The target is the anti-sigma factor antagonist from Amycolatopsis.

Target sequence: MSSFEPRDPVAHVDEAVEDLPGATLVRVSGELDHLTAPAFEAVALPAARQCRTRLVIDLSEVGFLTSAGIAVVLAAGTEAPGRVHVVAGTGFTRRSLEITGAQDVVRLWDTRDEALAAD

Starting minibinder sequence: SDDEEYLYILSLMLQADFNMTEEFYERAIEIVENANALTEDMKELVKGWLTRRYKHHQEEKRRQ

The predicted pose of the binder on its target:
Amino acid sequence: MSSFEPRDPVAHVDEAVEDLPGATLVRVSGELDHLTAPAFEAVALPAARQCRTRLVIDLSEVGFLTSAGIAVVLAAGTEAPGRVHVVAGTGFTRRSLEITGAQDVVRLWDTRDEALAAD
Amino acid sequence: SDDEEYLYILSLMLQADFNMTEEFYERAIEIVENANALTEDMKELVKGWLTRRYKHHQEEKRRQ
């Protein structure tokens, strides 16, 4: 029998913000959908507004992304035109960003190191 | 095309975020299971998400 039941698992997201030389890094994990997008937005949009150089949003540990999460990514790109870099590896998250045209608003990268090293 | 089918599945997930009847859930699962645009790993992810959203909608209705 299970010895652990997680809290309501409908949707869960965690965010971490790091100020680095030449970049602000926002790392996200869990799922980005209608229930979790507000929490992500509360971190990502202020970071975009305050960012003078590069904002890196690392979605590599996001297992699932719906249009609600994509909308936050696009809003960040609008707040910081030309300065938002998004890390999404392969799979559902990457394809969902690509097919919706997110690369027209933000720059997509396979890895965090690539995004941080970008010029 | 596969791109059109993929976009249709994203639209189903958007609908599921706001209104998830049992009929919609059952149809959405069938569409995803038969989708040529998704790899087997993607099908499992989307079906898992649909199921969690359906359970959430049922819990919301029970509380009201």
């Amino acid at each position: 029998m299970s010895s652990f039941e997680p809290r309501d698992p409908v949707a869960h997201v965690d965010e971490a913000v790091e100020d680095l030389p030449g970049a602000t890094l926002v790392r996200v994990s869990g799922e980005l959908d209608h229930l979790t997008a507000p929490a992500f937005e509360a971190v990502a949009l202020p970071a975009a507004r305050q960012c003078r150089t590069r904002l890196v949003i690392d979605l590599s540990e996001v297992g699932f992304l719906t249009s609600a999460g994509i909308a936050v990514v696009l809003a960040a790109g609008t707040e910081a035109p030309g300065r938002v870099h998004v890390v999404a590896g392969t799979g559902f998250t990457r394809r969902s960003l690509e097919i919706t045209g997110a690369q027209d608003v933000v720059r997509l990268w396979d890895t965090r190191d690539e995004a941080l090293a970008a010029d | 095309s596969d791109d059109e089918e993929y976009l249709y599945i994203l639209s189903l997930m958007l609908q599921a975020d706001f209104n998830m009847t049992e009929e919609f859930y059952e149809r959405a699962i069938e569409i995803v299971e038969n989708a040529n645009a998704l790899t087997e790993d993607m099908k499992e992810l989307v079906k898992g998400w649909l199921t969690r959203r359906y359970k959430h909608h049922q819990e919301e209705k029970r509380r009201q």

Every structure and outcome here is computed rather than measured, with each design judged at its predicted interface.

## Step 1: D17N

D17N turns an acid on the binder's first helix into a neutral amide. The starting design has no reliable placement on the target, so we cannot say what D17 touches. Relative to the running best, which is the start, D17N is predicted to bind worse. The variant is no easier to place, leaving no contacts to explain why.

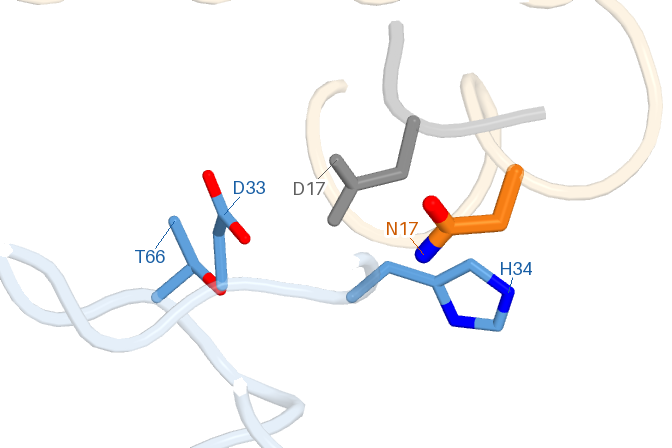
D17N, with the old side chain in gray, the new one in orange, and target D33, H34 and T66 in blue. The close-ups each come from a single predicted structure, whose polar contacts are dashed; some don't hold up in repeat predictions, and the text doesn't count them.

## Step 2: D17K

D17K reverses the charge of the same aspartate, whose partners are unknown. On this prediction, the swap would make binding weaker. The docking stays uncertain, so I would not build an electrostatic argument on it.

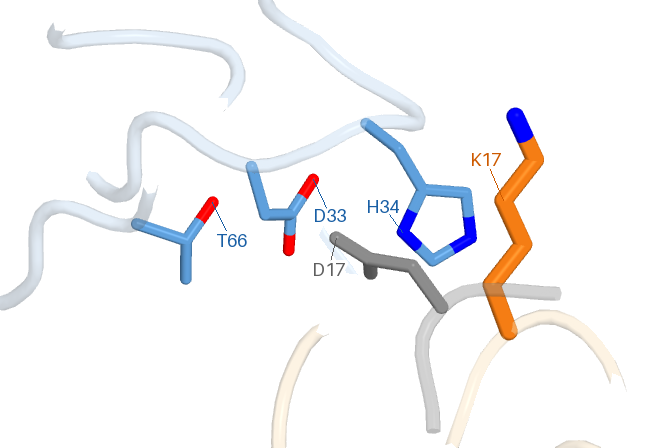
D17K beside target D33, H34 and T66.

## Step 3: L10P/F18Q

L10P/F18Q replaces two hydrophobic residues on helix 1, neither with assignable contacts. Looking at this pair, the computed binding verdict is unfavorable. No dependable pose emerges. Proline tends to disrupt a helix, but its effect cannot be separated from that of the glutamine.

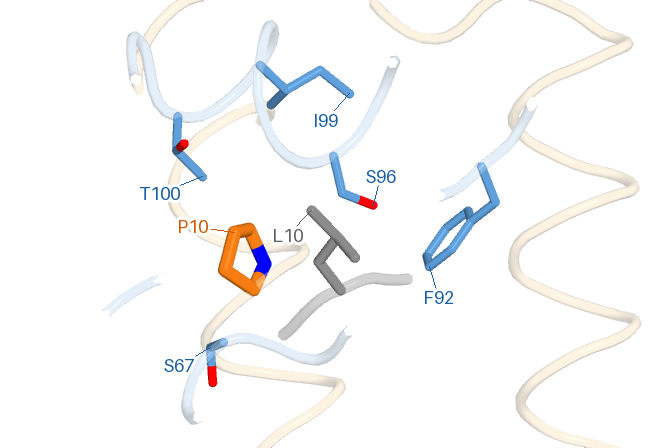
L10P with target S67, F92, S96, I99 and T100.

## Step 4: D17Y/W49Y

D17Y/W49Y puts tyrosines on helices 1 and 3, where the old residues have no established partners. Binding-wise, the variant is predicted to be impaired. Its position on the target is unresolved, and either swap could be responsible.

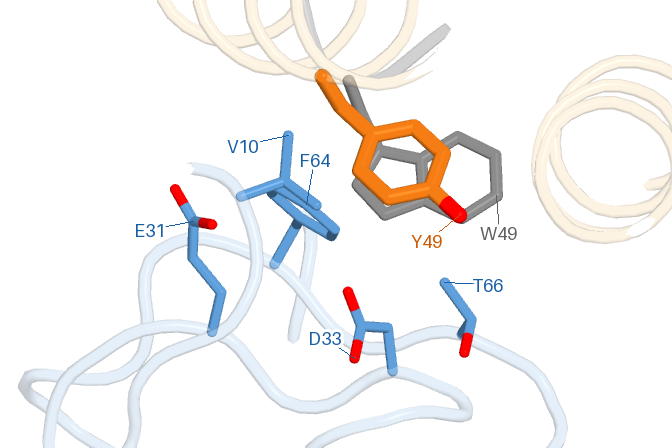
W49Y among target V10, E31, D33, F64 and T66.

## Step 5: Y6L/S11E

Y6L/S11E removes a ring from helix 1 and adds an acid, again at positions with unknown contacts. Relative to the running best, it is expected to bind worse. The model offers no trustworthy interface from which to read a cause.

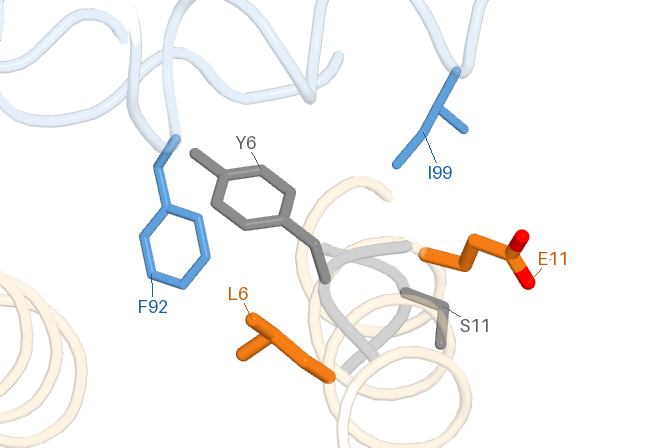
Y6L/S11E near target F92 and I99, with the old binder laid onto the new pose.

## Step 6: Y6L

Y6L now comes alone, replacing a tyrosine we cannot place against the target. On this prediction, it would weaken binding. The pose remains doubtful, but the leucine appears to carry a cost even without S11E.

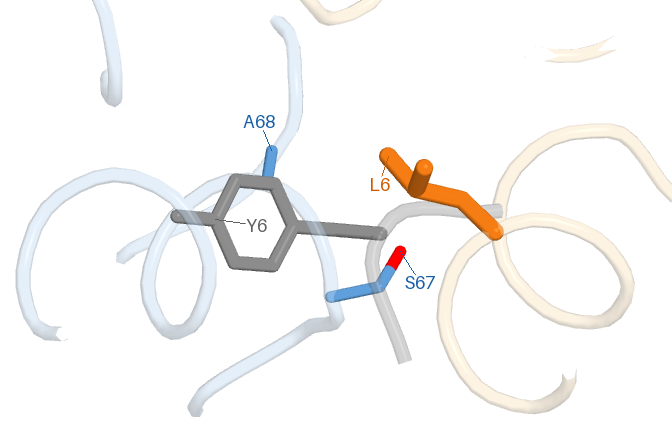
Y6L near target S67 and A68, with the old binder superimposed on the new pose.

## Step 7: W49I

W49I trades the broad indole on helix 3, its contacts undefined, for a smaller, branched side chain. The predicted binding verdict is unfavorable. Lost aromatic surface might matter, though without a settled pose that is a guess. The start remains the running best.

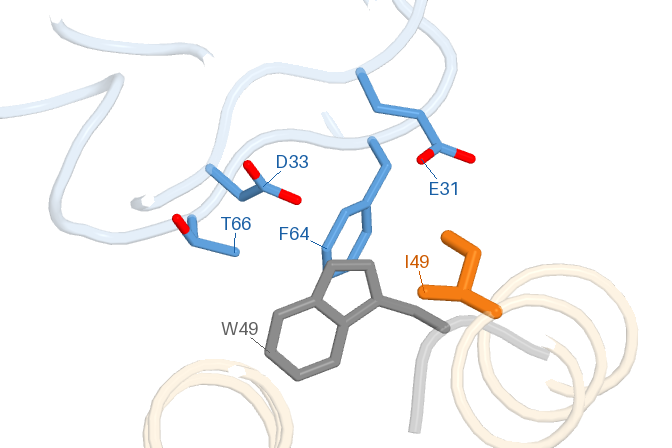
W49I with target E31, D33, F64 and T66.

## Step 8: M13L

M13L exchanges a flexible methionine on helix 1, also without known partners, for leucine. Binding-wise, the modelled variant is greatly improved, and it becomes the running best.

The binder now takes a definite position, with its L13 resting against target F64. Leucine has fewer conformations to give up and may present a better-defined surface to that ring. Still, this contact alone hardly accounts for so large a change.

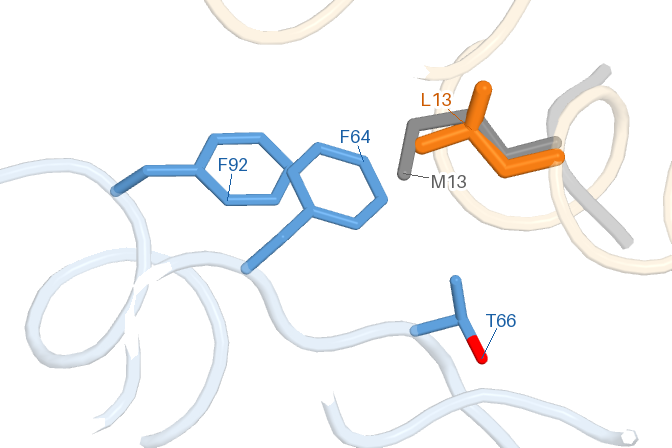
M13L beside target F64, T66 and F92.

## Step 9: L7F/L10F

L7F/L10F enlarges two helix 1 leucines: L7 lies against target I99, and L10 against target S96. Relative to the running best, the pair is predicted to bind worse and is dropped.

Binder F7 still meets target I99, while F10 spreads across target T66, S67, I70, F92, S96 and T100. Binder D17 gains contact with target D33, H34 and T66, but binder M42 leaves target F92. The wider contact does not explain the decline; perhaps the added bulk seats the helices less comfortably.

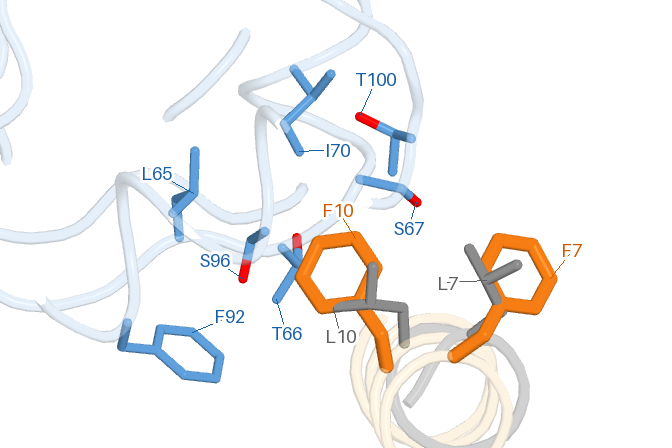
L7F/L10F with target residues including T66, I70, F92 and S96.

## Step 10: Y6F/L10F

Y6F/L10F removes a hydroxyl and adds a ring on helix 1. Binder Y6 lies against target F92, R95, S96 and I99, hydrogen bonding to S96 and the F92 backbone, while binder L10 touches target S96. On this prediction, the pair would make binding stronger, and both swaps are carried forward.

Binder F6 keeps the tyrosine's packing without its hydrogen bonds, and F10 covers the same patch as in step 9. Binder D2 gains a backbone hydrogen bond to target R95, and binder D17 reaches target D33 and T66, although binder V46 leaves target F64. Filling the space by target I70 and F92 plausibly helps, but L10F has now appeared in both a loss and a gain, so its companion swap matters.

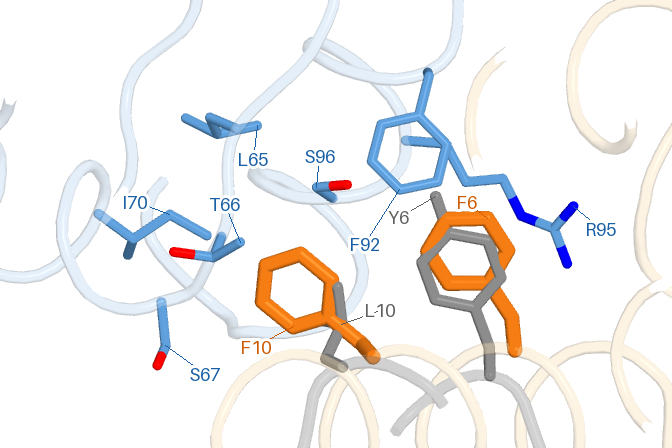
Y6F/L10F with target residues including I70, F92, R95 and S96.

## Step 11: M42L

M42L changes a helix 3 methionine that lies over target G91 and F92. Looking at M42L, the computed binding verdict is unfavorable. Leucine keeps target F92 but misses G91, and binder H56 slips off target V10. Methionine's longer, unbranched chain probably follows this surface better.

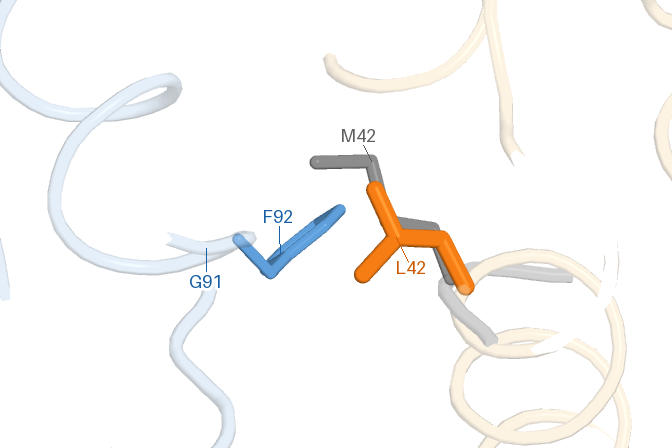
M42L next to target G91 and F92.

## Step 12: F10W/L45Y

F10W/L45Y enlarges binder F10, seated in the patch around target I70 and F92, and helix 3 residue L45, which touches target F64 and F92. Binding-wise, the variant is predicted to be severely impaired.

Binder W10 loses target S67 but reaches F64 and hydrogen bonds to the L65 backbone. Binder Y45 abandons both target rings for G63 and a hydrogen bond to E31, and binder D17 lets go of target D33 and H34. I suspect the larger side chains shift the binder, and the new hydrogen bonds cannot repay the disturbed packing.

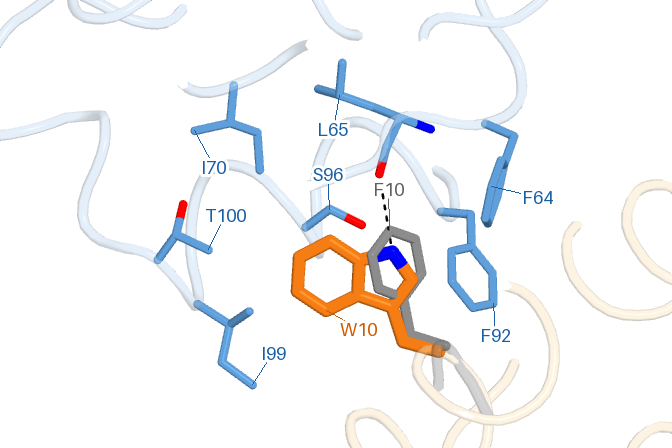
F10W near target F64, L65, I70 and F92, with the old binder laid onto the new pose.

## Step 13: D3K/F6N

D3K/F6N alters the beginning of helix 1. Binder D3 forms a salt bridge with target R95 and touches I99, while binder F6 covers target F92, R95, S96 and I99. Relative to the running best, this variant is expected to bind far worse.

The model can no longer place the binder reliably. Lysine could repel target R95, and asparagine offers little of the ring's nonpolar surface, so either swap or both may be to blame.

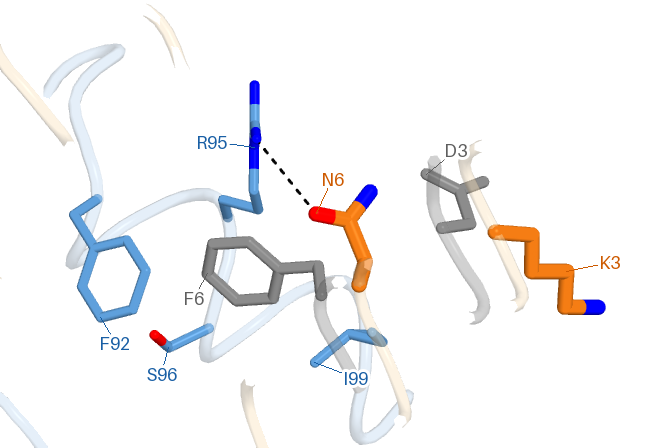
D3K/F6N with target F92, R95, S96 and I99.

## Step 14: L13M/L14V

L13M/L14V changes neighbors on helix 1: L13 contacts target F64 and F92, and L14 just grazes target S67. On this prediction, binding would be about the same, and the running best stands.

Binder M13 keeps only target F64, and V14 settles against target S67. Binder V46 regains target F64, while binder R53 trades its salt bridge with target D33 for a hydrogen bond to H34. These changes may cancel. Despite step 8, methionine is tolerated here, perhaps because binder F6 and F10 now steady the pose or because V14 compensates.

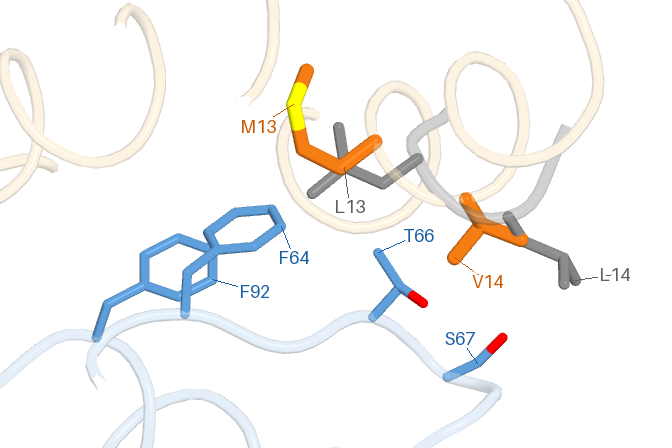
L13M/L14V beside target F64, T66, S67 and F92.

## Step 15: D17S

D17S shortens the helix 1 aspartate, which touches target D33, H34 and T66 and hydrogen bonds to T66 and the H34 backbone. The predicted binding verdict is roughly neutral, and the swap is not kept.

Serine touches and hydrogen bonds to target H34 alone. Binder R53 takes over from F18 against that histidine, and binder L13 reaches target T66. Removing a negative charge from beside target D33 may offset the contacts given up.

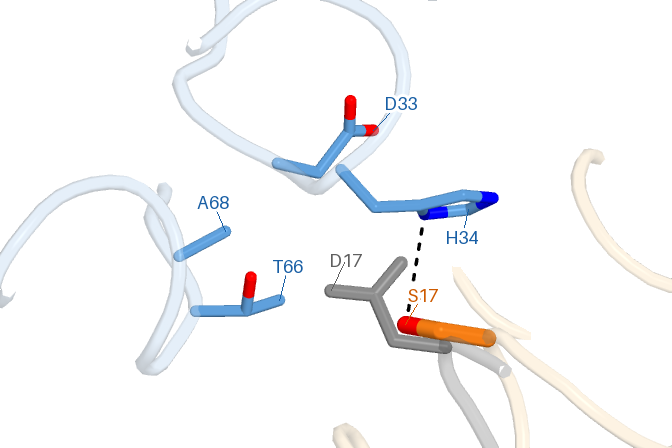
D17S with target D33, H34, T66 and A68.

## Step 16: F10V/F18Q

F10V/F18Q replaces two helix 1 rings: F10 sits in the patch around target I70 and F92, and F18 leans on target H34. Binding-wise, the modelled variant is impaired.

Valine only skims target S67, S96, I99 and T100, and glutamine finds no lasting partner. Binder L14 gains target S67, but the salt bridge from binder R53 to target D33 goes. An underfilled patch is a likely cause, though F18Q may contribute.

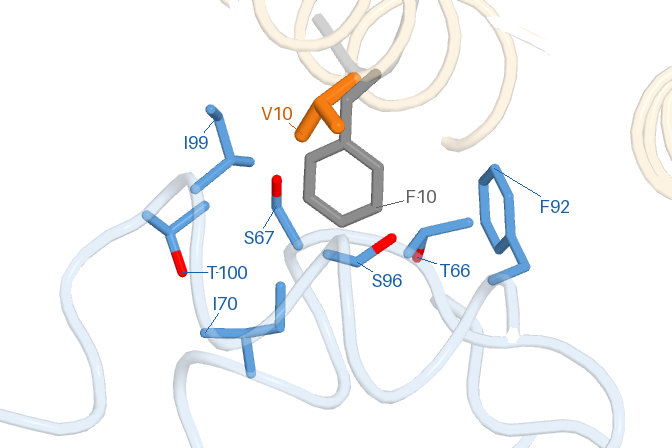
F10V among target residues including S67, I70, F92, S96 and T100.

## Step 17: L14R/H56E

L14R/H56E introduces two charges. Binder L14 on helix 1 brushes target S67, and H56 on helix 3 rests on target V10 and L35. Relative to the running best, the pair is predicted to bind better, and both swaps are kept.

Binder R14 makes firmer contact with target S67, whereas E56 scarcely reaches target V10, A11 and L35. Binder R53 loses its salt bridge to target D33. These contacts do not readily explain the gain; charged side chains may simply suit partly exposed positions.

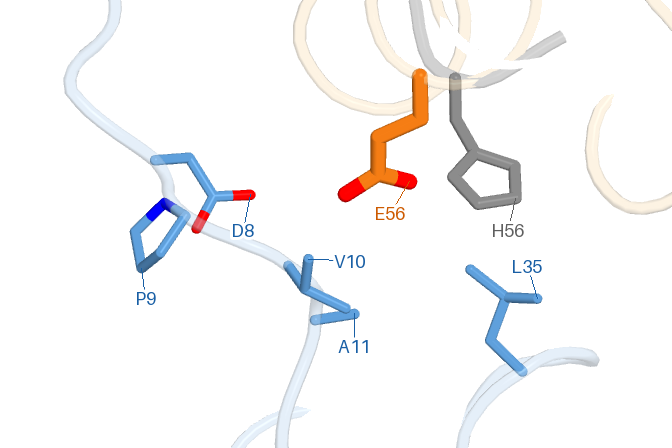
H56E near target D8, P9, V10, A11 and L35.

## Step 18: F6L/L13K

F6L/L13K changes two helix 1 residues: F6, against target F92, R95, S96 and I99, and L13, against target F64. On this prediction, binding would be much weaker, and neither swap is retained.

The binder loses its defined pose. Leucine probably covers less than the ring did, and lysine would bring a charge into a nonpolar contact, but their effects cannot be separated.

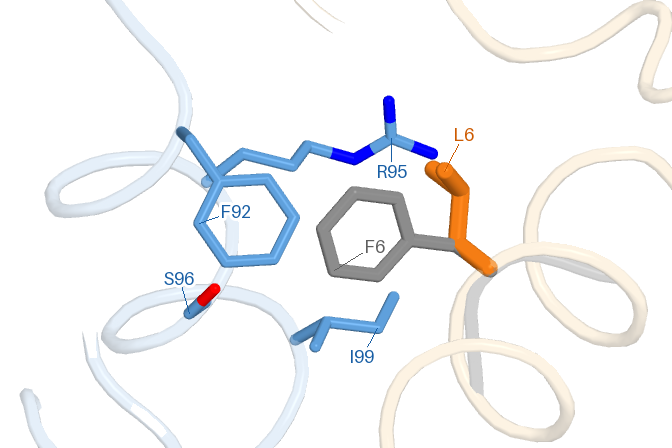
F6L with target F92, R95, S96 and I99, the variant laid onto the earlier design's pose.

## What the predictions favor

The best design overall comes from step 17 and carries Y6F/L10F/M13L/L14R/H56E. It has a confidently modelled interface and is predicted to bind far better than the start.

Final sequence: SDDEEFLYIFSLLRQADFNMTEEFYERAIEIVENANALTEDMKELVKGWLTRRYKEHQEEKRRQ

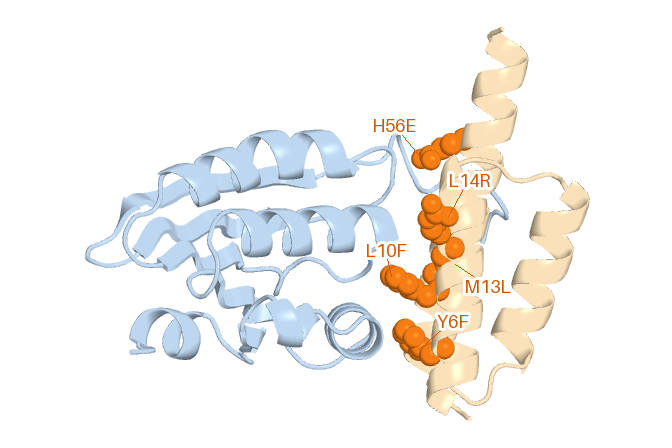
The whole final complex, with the target pale blue, the binder pale orange, and side chains that differ from the start as orange spheres.

The predictions favor a nonpolar stripe along binder helix 1. Phenylalanine at position 6 covers target F92, R95, S96 and I99, another at position 10 fills the patch around target I70, and L7 adds packing against target I99. Position 13 suits a hydrophobic side chain against target F64, with leucine strongly preferred in the starting background. From helix 3, binder M42 reaches over target G91 and F92, and V46 also meets that ring.

Polar contacts border this core. Binder D3 pairs with target R95, binder R52 pairs with target E31, and binder W49 hydrogen bonds to target D33 while lying against F64 and T66, though none was tested alone in a settled pose. Binder position 17 accepts a small hydrogen-bonding residue, aspartate or serine, beside target H34. Binder R14 and E56 are favored together, their separate contributions unknown.

The changes to avoid, on these predictions, are shortening binder M42 to leucine, shrinking or enlarging F10, adding bulk at 7 or 45, putting a positive charge opposite target R95, and replacing the ring at 6 or the hydrophobic residue at 13 with something polar. Most of those warnings come from paired swaps, so they are inferences, but together they point to closely fitted nonpolar side chains around target F64 and F92.